A methionine lies in the middle of a helical, heavily charged patch on this CsbD-like domain-containing protein from Chloroflexota, and an antibody Fv is modelled against that patch. All structures and binding effects described here are computed, so however believable they look, none is a measurement.

Target sequence: MDPTKDILQGKWPELKGQVQQKWGKLTDEDIARLSGKAEEFANLLQQRYRYGRVEADMEIRNWLRHPGKERAKA

Starting Fv: VH: QVQLQQSDAELVKPGASVKISCKASGYDFTNSFMHWAKQKPEQGLEWIGYIDPKNGETKYNEKFKGKATLTADKSSSTAYMQLNSLTSEDSAVYFCKRAFFEHWGQGTTLTVSS VL: DIQMTQSPASLSVSVGETVTITCRASENIDGFLAWYQQKQGKSPQLLVYAASILHDGVPSRFSGSGSGTQYSLKINSLQSEDFGSYYCQHGDPYSQTFGGGTRLEIK

This is the structural model for those sequences.
């Protein structure tokens, strides 16, 4: 089982409010469409930040492990 | 698509310096750390260090402090590694690579020969 | 610094056999581990990331597993194109460490 998926989905209401601190290019509408599924989040990051899939997956994993470190601020 | 294009192979004399470049395209250069690695033919890969292109912050593997200097030019989306006081032990292929795992430059072969 | 111990250093095997290569980390790395294949004269090519996620385009005979400090790459039904060198890597944005490599040769 992938613990990243469980953490993201289980804590999404709390994490949702922190997304723009790291990824300022994401709009409120973008974030409102996310349901806490890691695949949806990775897809959105690929679209808005031109990440490849590997980078998107790893950026999410790193964010969940090290909250408060910001690299993609607008 | 992401590309990391490195400068051509170098043949240099002991005691000289060399500056290897890594031009990035296909992503926002300032969004990811740029890492460098060394590979000798019969030895594995060694991590040299990284540069954060956003602010110039660097971190080095202790083995390479004083040997390597990492810089970046945001306007050209190019990272650089300078190697000083070259000896035959510095003969290797050097790679730049983007942050995590996926994107590597093609490698730059350095030959230090008297 | 995190140390990565990769074994074996070399293997001589026949096409069709199953191969397992291992990496041990000196401390917990939380699955921040990748496996690479490297052909002579080329840069490393990603096979597996996040310990177990198969990179797009990599044949399903490759699989990664492990957690904590112990990780493995398995190649089922080895094909002739699978010969070459294999490396594990731990990494995050702030540091990277490579295993010593495994050379996979035709028996």
């Amino acid at each position: 089982m992938d613990p990243t998926k469980d953490i993201l989905q289980g804590k999404w209401p709390e994490l949702k409010g922190q997304v723009q601190q790291k990824w300022g290019k994401l709009t409120d509408e973008d974030i409102a469409r996310l349901s806490g599924k890691a695949e949806e989040f990775a897809n959105l990051l690929q679209q808005r930040y031109r990440y490849g899939r590997v980078e998107a997956d790893m950026e999410i994993r790193n964010w969940l492990r090290h909250p408060g470190k910001e690299r993609a601020k607008a | 698509q992401v590309q990391l294009q490195q400068s051509d192979a170098e043949l240099v004399k002991p005691g000289a310096s060399v500056k290897i470049s890594c031009k990035a395209s296909g992503y926002d250069f300032t969004n990811s750390f740029m890492h460098w690695a060394k590979q000798k033919p019969e030895q594995g890969l060694e991590w040299i260090g990284y540069i954060d292109p956003k602010n110039g912050e660097t971190k080095y593997n202790e083995k390479f402090k004083g040997k390597a200097t990492l810089t970046a030019d945001k306007s050209s989306s190019t990272a650089y590694m300078q190697l000083n006081s070259l000896t035959s032990e510095d003969s290797a292929v050097y790679f730049c690579k983007r942050a995590f795992f996926e994107h590597w430059g093609q490698g730059t072969t350095l030959t230090v020969s008297s | 610094d995190i140390q990565m111990t990769q074994s074996p250093a070399s293997l001589s095997v026949s096409v069709g056999e199953t191969v397992t290569i291992t990496c041990r980390a000196s401390e917990n790395i939380d699955g921040f581990l990748a496996w690479y294949q490297q052909k002579q004269g080329k840069s490393p090519q990603l096979l597996v990331y996040a310990a177990s996620i198969l990179h797009d385009g990599v044949p399903s005979r490759f699989s990664g597993s492990g957690s904590g400090t112990q990780y493995s790459l398995k190649i089922n039904s080895l094909q002739s194109e699978d010969f070459g060198s294999y490396y594990c890597q731990h990494g995050d944005p702030y540091s990277q460490t490579f295993g010593g490599g495994t050379r996979l040769e035709i028996k």

Numbering runs sequentially along each chain. Antibody residues are marked heavy or light, and unmarked residues belong to the target.

In the starting model, Met58 is surrounded by aromatic rings: heavy Phe100 and Phe101 from CDR-H3, light Phe32 from CDR-L1 and light Tyr49 from the framework. Nearby, Val54 meets light Leu46, light Tyr49 and heavy Glu102. The acidic Glu55, Asp57 and Glu59 and the basic Arg61, Arg65 and Arg71 lie around this center. Each trial is compared with the reference, the best design so far, which is initially the starting Fv.

The first trial, light p.Ile29Thr, is computed to be strongly unfavorable. Light Ile29 in CDR-L1 only grazes Arg65, yet the threonine variant cannot be placed reliably on the target. So small a contact does not explain the result, though the isoleucine may support the loop's shape.

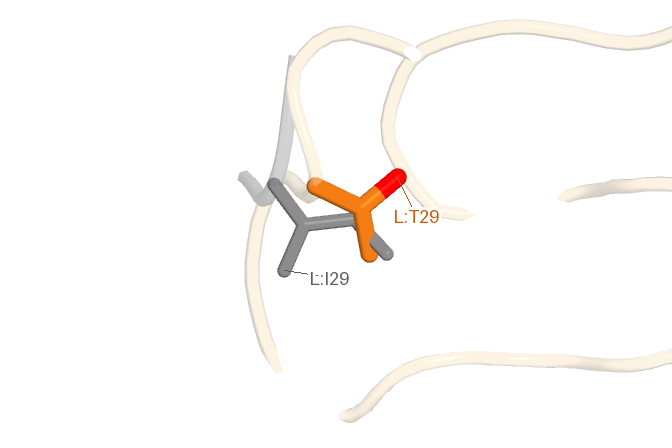
Light p.Ile29Thr, with the old side chain gray and the new one orange; target residues, blue in these close-ups, are too distant to appear here. Here and below, any dashes link polar atoms that lie close in one sampled model; the text counts only contacts that most of the models share.

Light p.Tyr49Met underperforms badly in silico. The tyrosine lies against Val54, Asp57 and Met58 and hydrogen-bonds to Asp57. Methionine keeps some hydrophobic bulk but has neither ring nor hydroxyl, and no trustworthy complex emerges.

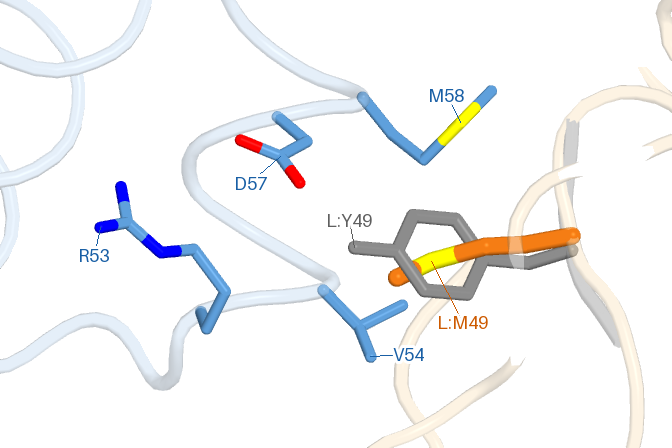
Light p.Tyr49Met on the reference pose, with Arg53, Val54, Asp57 and Met58.

Heavy p.Phe100Met is computed to be very unfavorable. The original ring spans Glu55, Met58, Glu59 and Asn62, whereas the variant's binding mode is uncertain. A narrow, flexible side chain probably covers this stretch of helix less well.

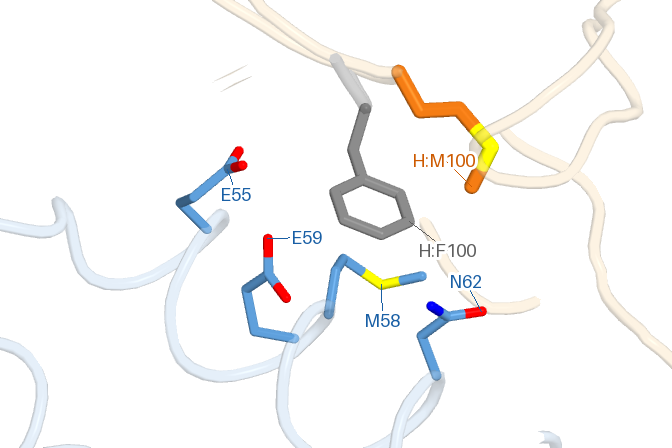
Heavy p.Phe100Met on the reference pose, with Glu55, Met58, Glu59 and Asn62.

Together, light p.Phe32Leu + p.Tyr49His fall far below the reference in silico. Light Phe32 ordinarily covers Met58, Arg61, Asn62 and Arg65, so the pair shrinks rings on both sides of the methionine. The model finds no dependable placement, and the loss cannot be assigned to either mutation.

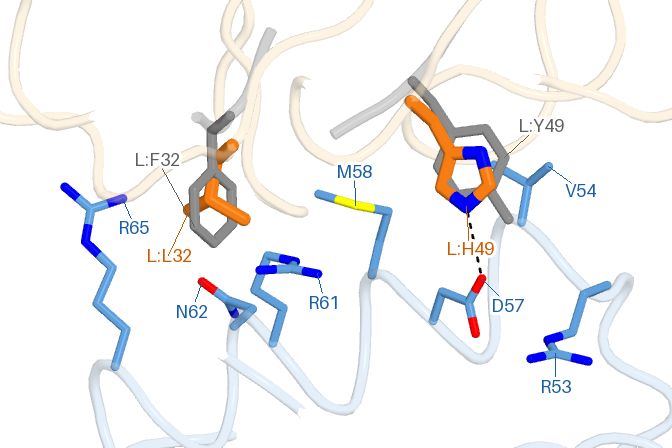
Light p.Phe32Leu + p.Tyr49His among target residues including Asp57, Met58, Arg61 and Arg65.

Heavy p.Phe101Leu is computed to be about neutral, and the reference stands. Leucine keeps the Met58 contact and adds Val54, suggesting that hydrophobic bulk suffices here. Heavy Asn31 trades its backbone hydrogen bond to Arg71 for a bond to the backbone of target Tyr49, and light His55 meets Val54. Against those gains, heavy Arg98 leaves Glu55 and heavy Phe100 leaves Glu59.

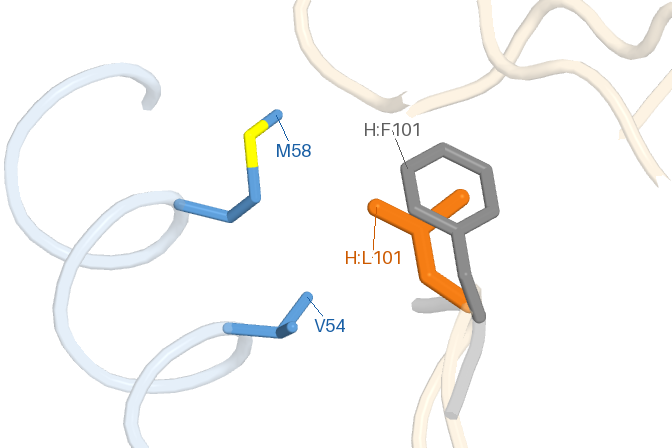
Heavy p.Phe101Leu beside Val54 and Met58.

With light p.Tyr49Asn, the Fv underperforms by a wide margin in silico and has no well-defined orientation. Asparagine can donate hydrogen bonds, but is probably too short to replace the tyrosine's bond to Asp57 or to cover Val54 and Met58.

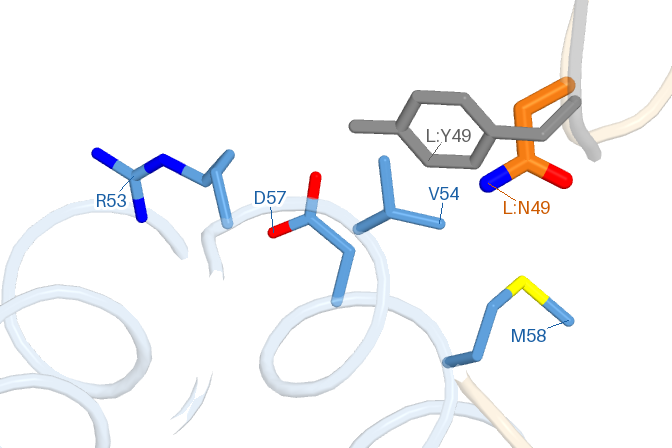
Light p.Tyr49Asn on the reference pose, with Arg53, Val54, Asp57 and Met58.

Light p.Tyr49Phe is also computed to be strongly unfavorable. Only the hydroxyl is removed, yet the complex can no longer be modelled with confidence. This suggests that the ring alone is insufficient and that the hydrogen bond to Asp57 matters.

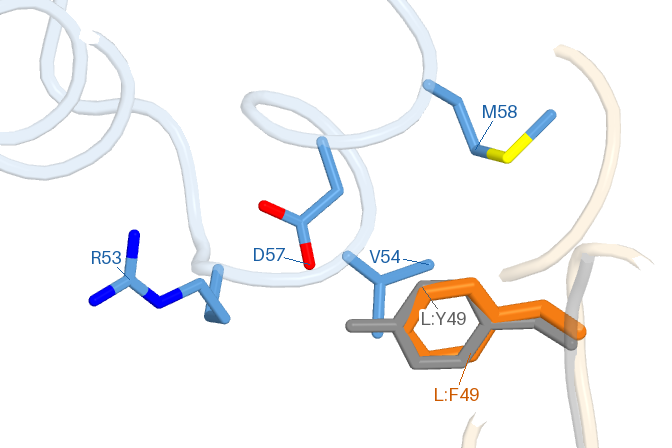
Light p.Tyr49Phe on the reference pose, with Arg53, Val54, Asp57 and Met58.

Light p.Phe32Lys underperforms in silico. The Fv adopts a different pose, in which the lysine still touches Met58 and forms a salt bridge with Glu59. That charge pair apparently fails to repay the ring's lost contacts with Arg61, Asn62 and Arg65.

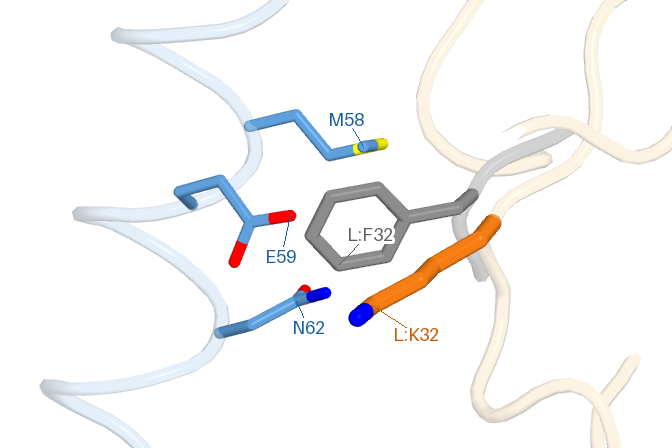
Light p.Phe32Lys near Met58, Glu59 and Asn62, with the earlier binder laid onto the new pose.

The combination heavy p.Phe33Trp + light p.Ile29Tyr is computed to be highly unfavorable. Heavy Phe33 in CDR-H1 rests against Arg71, while light Ile29 is marginal to the interface. Both replacements are larger and could crowd their loops, but without a credible model of the complex the cause stays open.

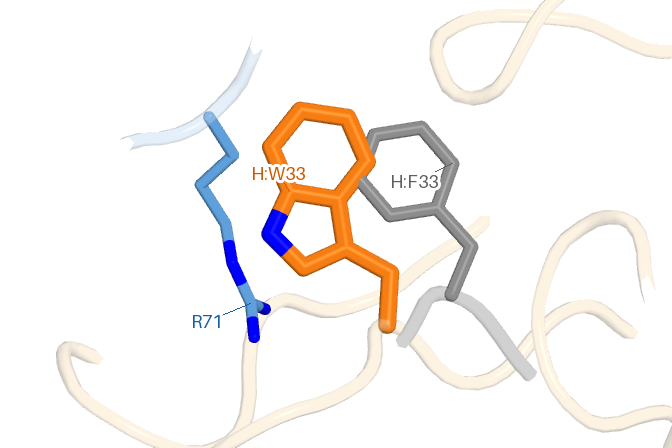
Heavy p.Phe33Trp beside Arg71.

For heavy p.Asp28Asn, the computed effect is severely unfavorable. This CDR-H1 aspartate only brushes Lys25, and the variant's position on the target is unresolved. Losing a distant charge attraction might contribute, but the contacts hardly account for so large a drop.

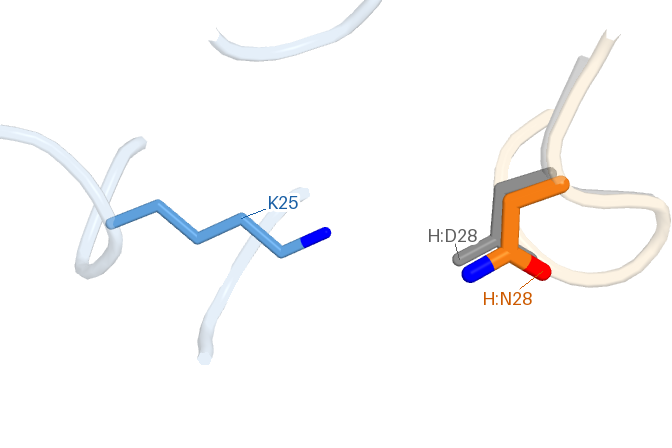
Heavy p.Asp28Asn on the reference pose, with Lys25.

Heavy p.Phe33Tyr + light p.Tyr49Arg greatly underperforms in silico and yields no reliable complex. The first mutation adds a hydroxyl to the ring facing Arg71. The second could in principle pair with Asp57, but gives up the ring over Val54 and Met58. The result fits the other light Tyr49 replacements, although neither mutation is isolated.

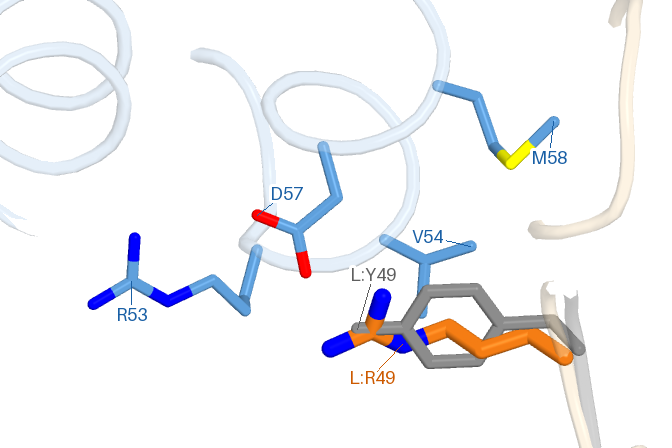
Light p.Tyr49Arg on the reference pose, with Arg53, Val54, Asp57 and Met58.

Light p.Phe32Tyr is computed to be unfavorable. In a shifted pose, the tyrosine hydrogen-bonds to Lys22 and Glu59 and lies against Met58, Glu59 and Asn62, leaving Arg61 and Arg65. Heavy Ala99 gains Glu55 and heavy Phe101 gains Val54, but heavy Asn31 and Phe33 lose Arg71, and heavy Arg98 loses Glu55. The new hydrogen bonds seem not to offset the rearrangement.

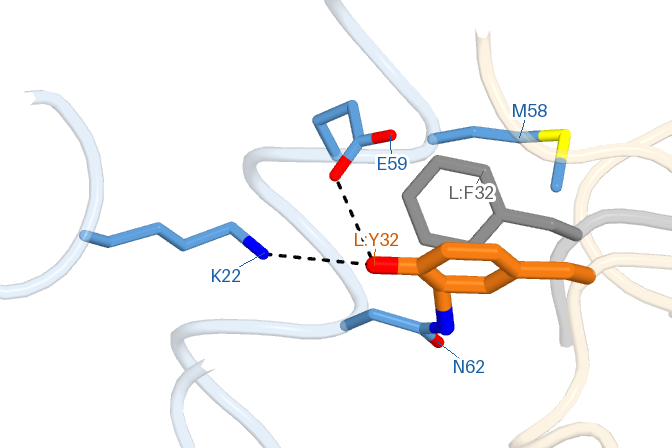
Light p.Phe32Tyr near Lys22, Met58, Glu59 and Asn62, with the earlier binder laid onto the new pose.

A large unfavorable effect is computed for light p.Asp30Ser + p.Phe32Val. Serine cannot keep light Asp30's salt bridge with Arg65, and valine is much smaller than the ring that also touches that arginine. The Fv settles on no convincing pose, perhaps because both holds weaken at once.

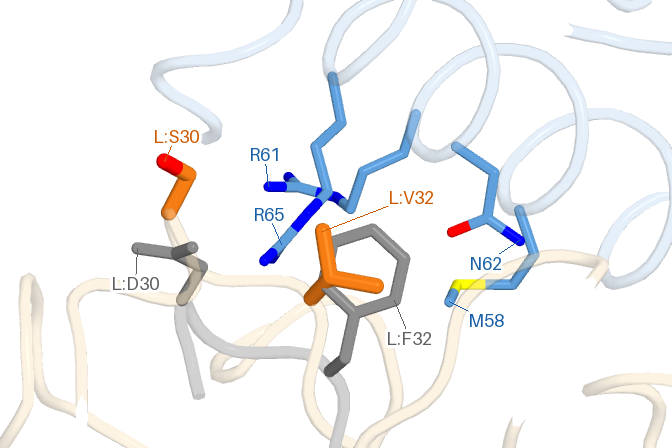
Light p.Asp30Ser + p.Phe32Val with Met58, Arg61, Asn62 and Arg65.

Heavy p.Asp52Tyr + light p.Phe32Val underperforms in silico. The new CDR-H2 tyrosine lies against Arg71, which the aspartate scarcely reached, while the valine keeps Met58, Arg61 and Arg65 but loses Asn62. The pose shifts, separating heavy Asn31 and Phe33 from Arg71 and heavy Arg98 from Glu55. Either mutation could be responsible.

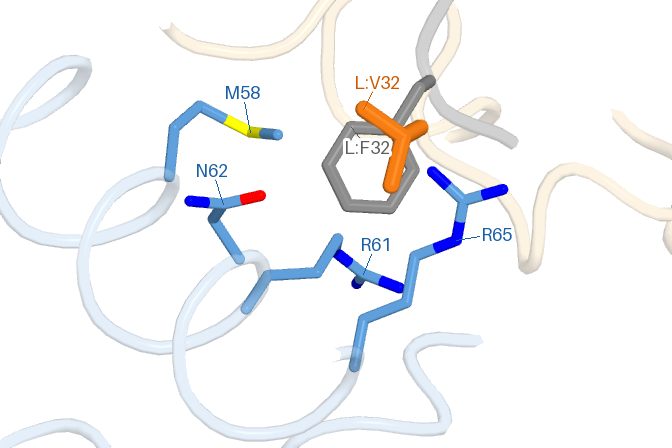
Light p.Phe32Val with Met58, Arg61, Asn62 and Arg65.

Light p.His55Glu is computed to be sharply unfavorable. The CDR-L2 histidine makes only glancing contact with Val54, and the variant cannot be positioned with any certainty. An acid may be unwelcome beside a hydrophobic residue flanked by Glu55 and Asp57, though no modelled contact shows this.

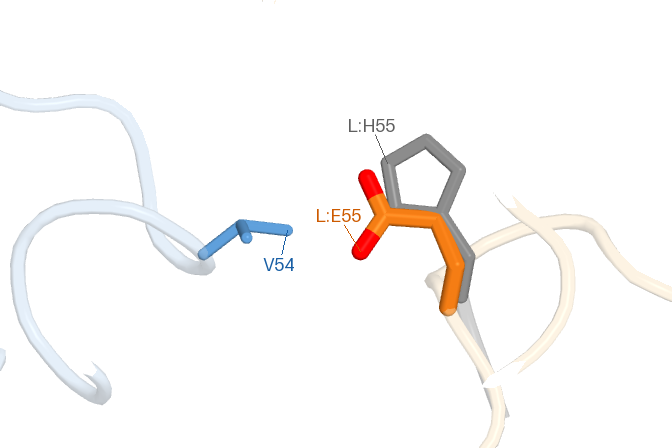
Light p.His55Glu on the reference pose, with Val54.

Heavy p.Ala99Lys outperforms the reference in silico and replaces it. The CDR-H3 alanine hardly reaches Glu55, whereas lysine extends to form a salt bridge with Glu59. The pose shifts, costing the contacts of heavy Asn31 and Phe33 with Arg71 and of heavy Arg98 with Glu55, and the lysine comes near the like charge of Lys73. The bridge plausibly outweighs these costs. Unlike the lysine tried at light position 32, it displaces no aromatic ring.

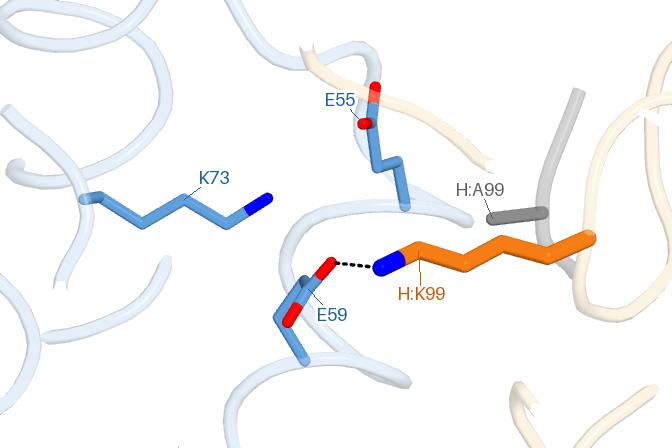
Heavy p.Ala99Lys with Glu55, Glu59 and Lys73.

On this new reference, light p.Ala50Asp performs about equally in silico and is not carried forward. The CDR-L2 aspartate keeps alanine's contact with Arg61, adds a salt bridge to it and touches Met58. Heavy Glu57 also pairs with Arg71, and light Asp30 gains a backbone hydrogen bond to Arg61. The extra contacts bring no clear benefit, possibly because stripping water from the charges offsets their attraction.

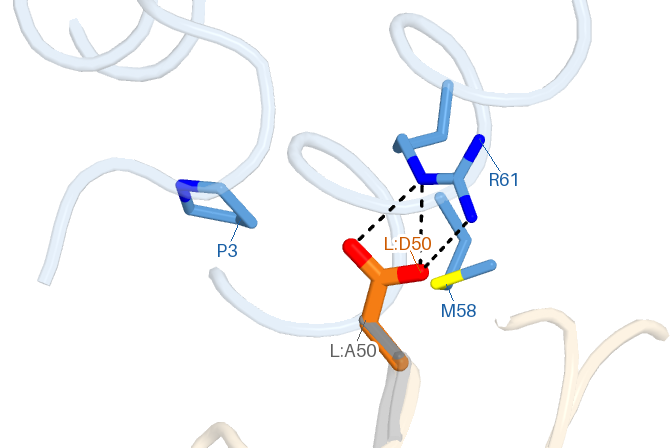
Light p.Ala50Asp with Pro3, Met58 and Arg61.

Heavy p.Phe100Trp + light p.His55Leu is computed to be favorable and becomes the reference. Tryptophan retains the phenylalanine's contacts with Met58, Glu59 and Asn62, extends to Glu55 and hydrogen-bonds to Glu59, as its indole NH allows. The leucine, like the histidine before it, only skims Val54. The contacts point toward the tryptophan, but neither mutation is tested alone.

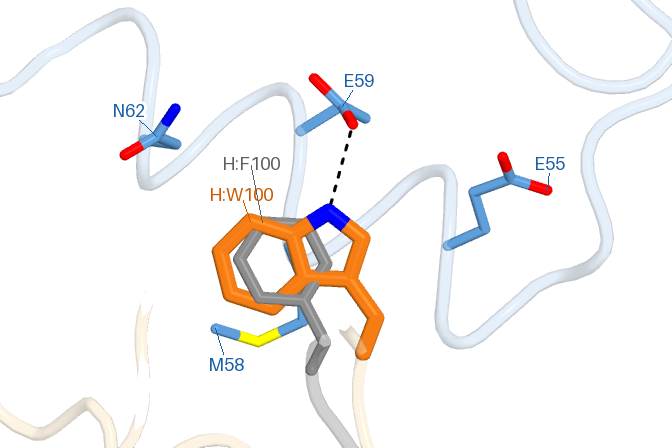
Heavy p.Phe100Trp with Glu55, Met58, Glu59 and Asn62.

The best design overall carries heavy p.Ala99Lys + heavy p.Phe100Trp + light p.His55Leu. It far outperforms the starting Fv in silico, with a moderately confident predicted interface. In that model, heavy Arg98 forms a salt bridge with Glu55, and light Tyr94 rests against Arg71.

Final Fv: VH: QVQLQQSDAELVKPGASVKISCKASGYDFTNSFMHWAKQKPEQGLEWIGYIDPKNGETKYNEKFKGKATLTADKSSSTAYMQLNSLTSEDSAVYFCKRKWFEHWGQGTTLTVSS VL: DIQMTQSPASLSVSVGETVTITCRASENIDGFLAWYQQKQGKSPQLLVYAASILLDGVPSRFSGSGSGTQYSLKINSLQSEDFGSYYCQHGDPYSQTFGGGTRLEIK

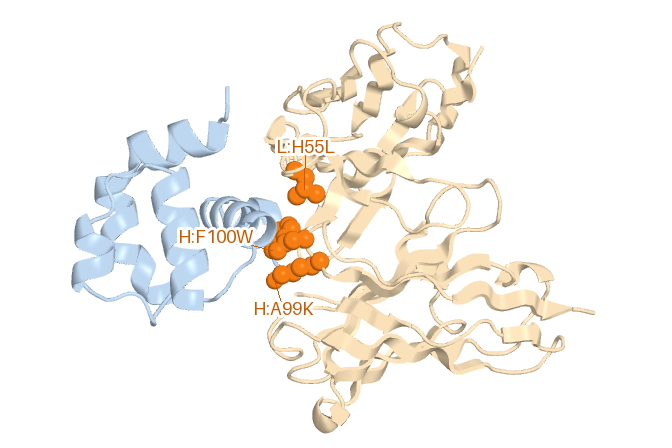
The final complex, with the target pale blue, the Fv pale orange and side chains that differ from the start as orange spheres.

The predictions favor a binder that encloses Met58 with rings and covers Val54 with hydrophobic side chains. Light position 49 calls for tyrosine, with its hydrogen bond to Asp57, and light 32 for phenylalanine, reaching from Met58 to Arg65. Heavy 100 suits a broad aromatic, tryptophan in the best design, while heavy 101 accepts phenylalanine or leucine. Around this core, the models favor complementary charges: heavy Arg98 at Glu55, heavy Lys99 at Glu59 and light Asp30 at Arg65.

The same predictions argue against trading the rings at light 32, light 49 or heavy 100 for smaller or charged side chains, adding a hydroxyl at light 32, or placing an acid at light 55. Light Ile29 and heavy Asp28 are best kept despite their faint contacts, and an added salt bridge should not be assumed to improve predicted binding.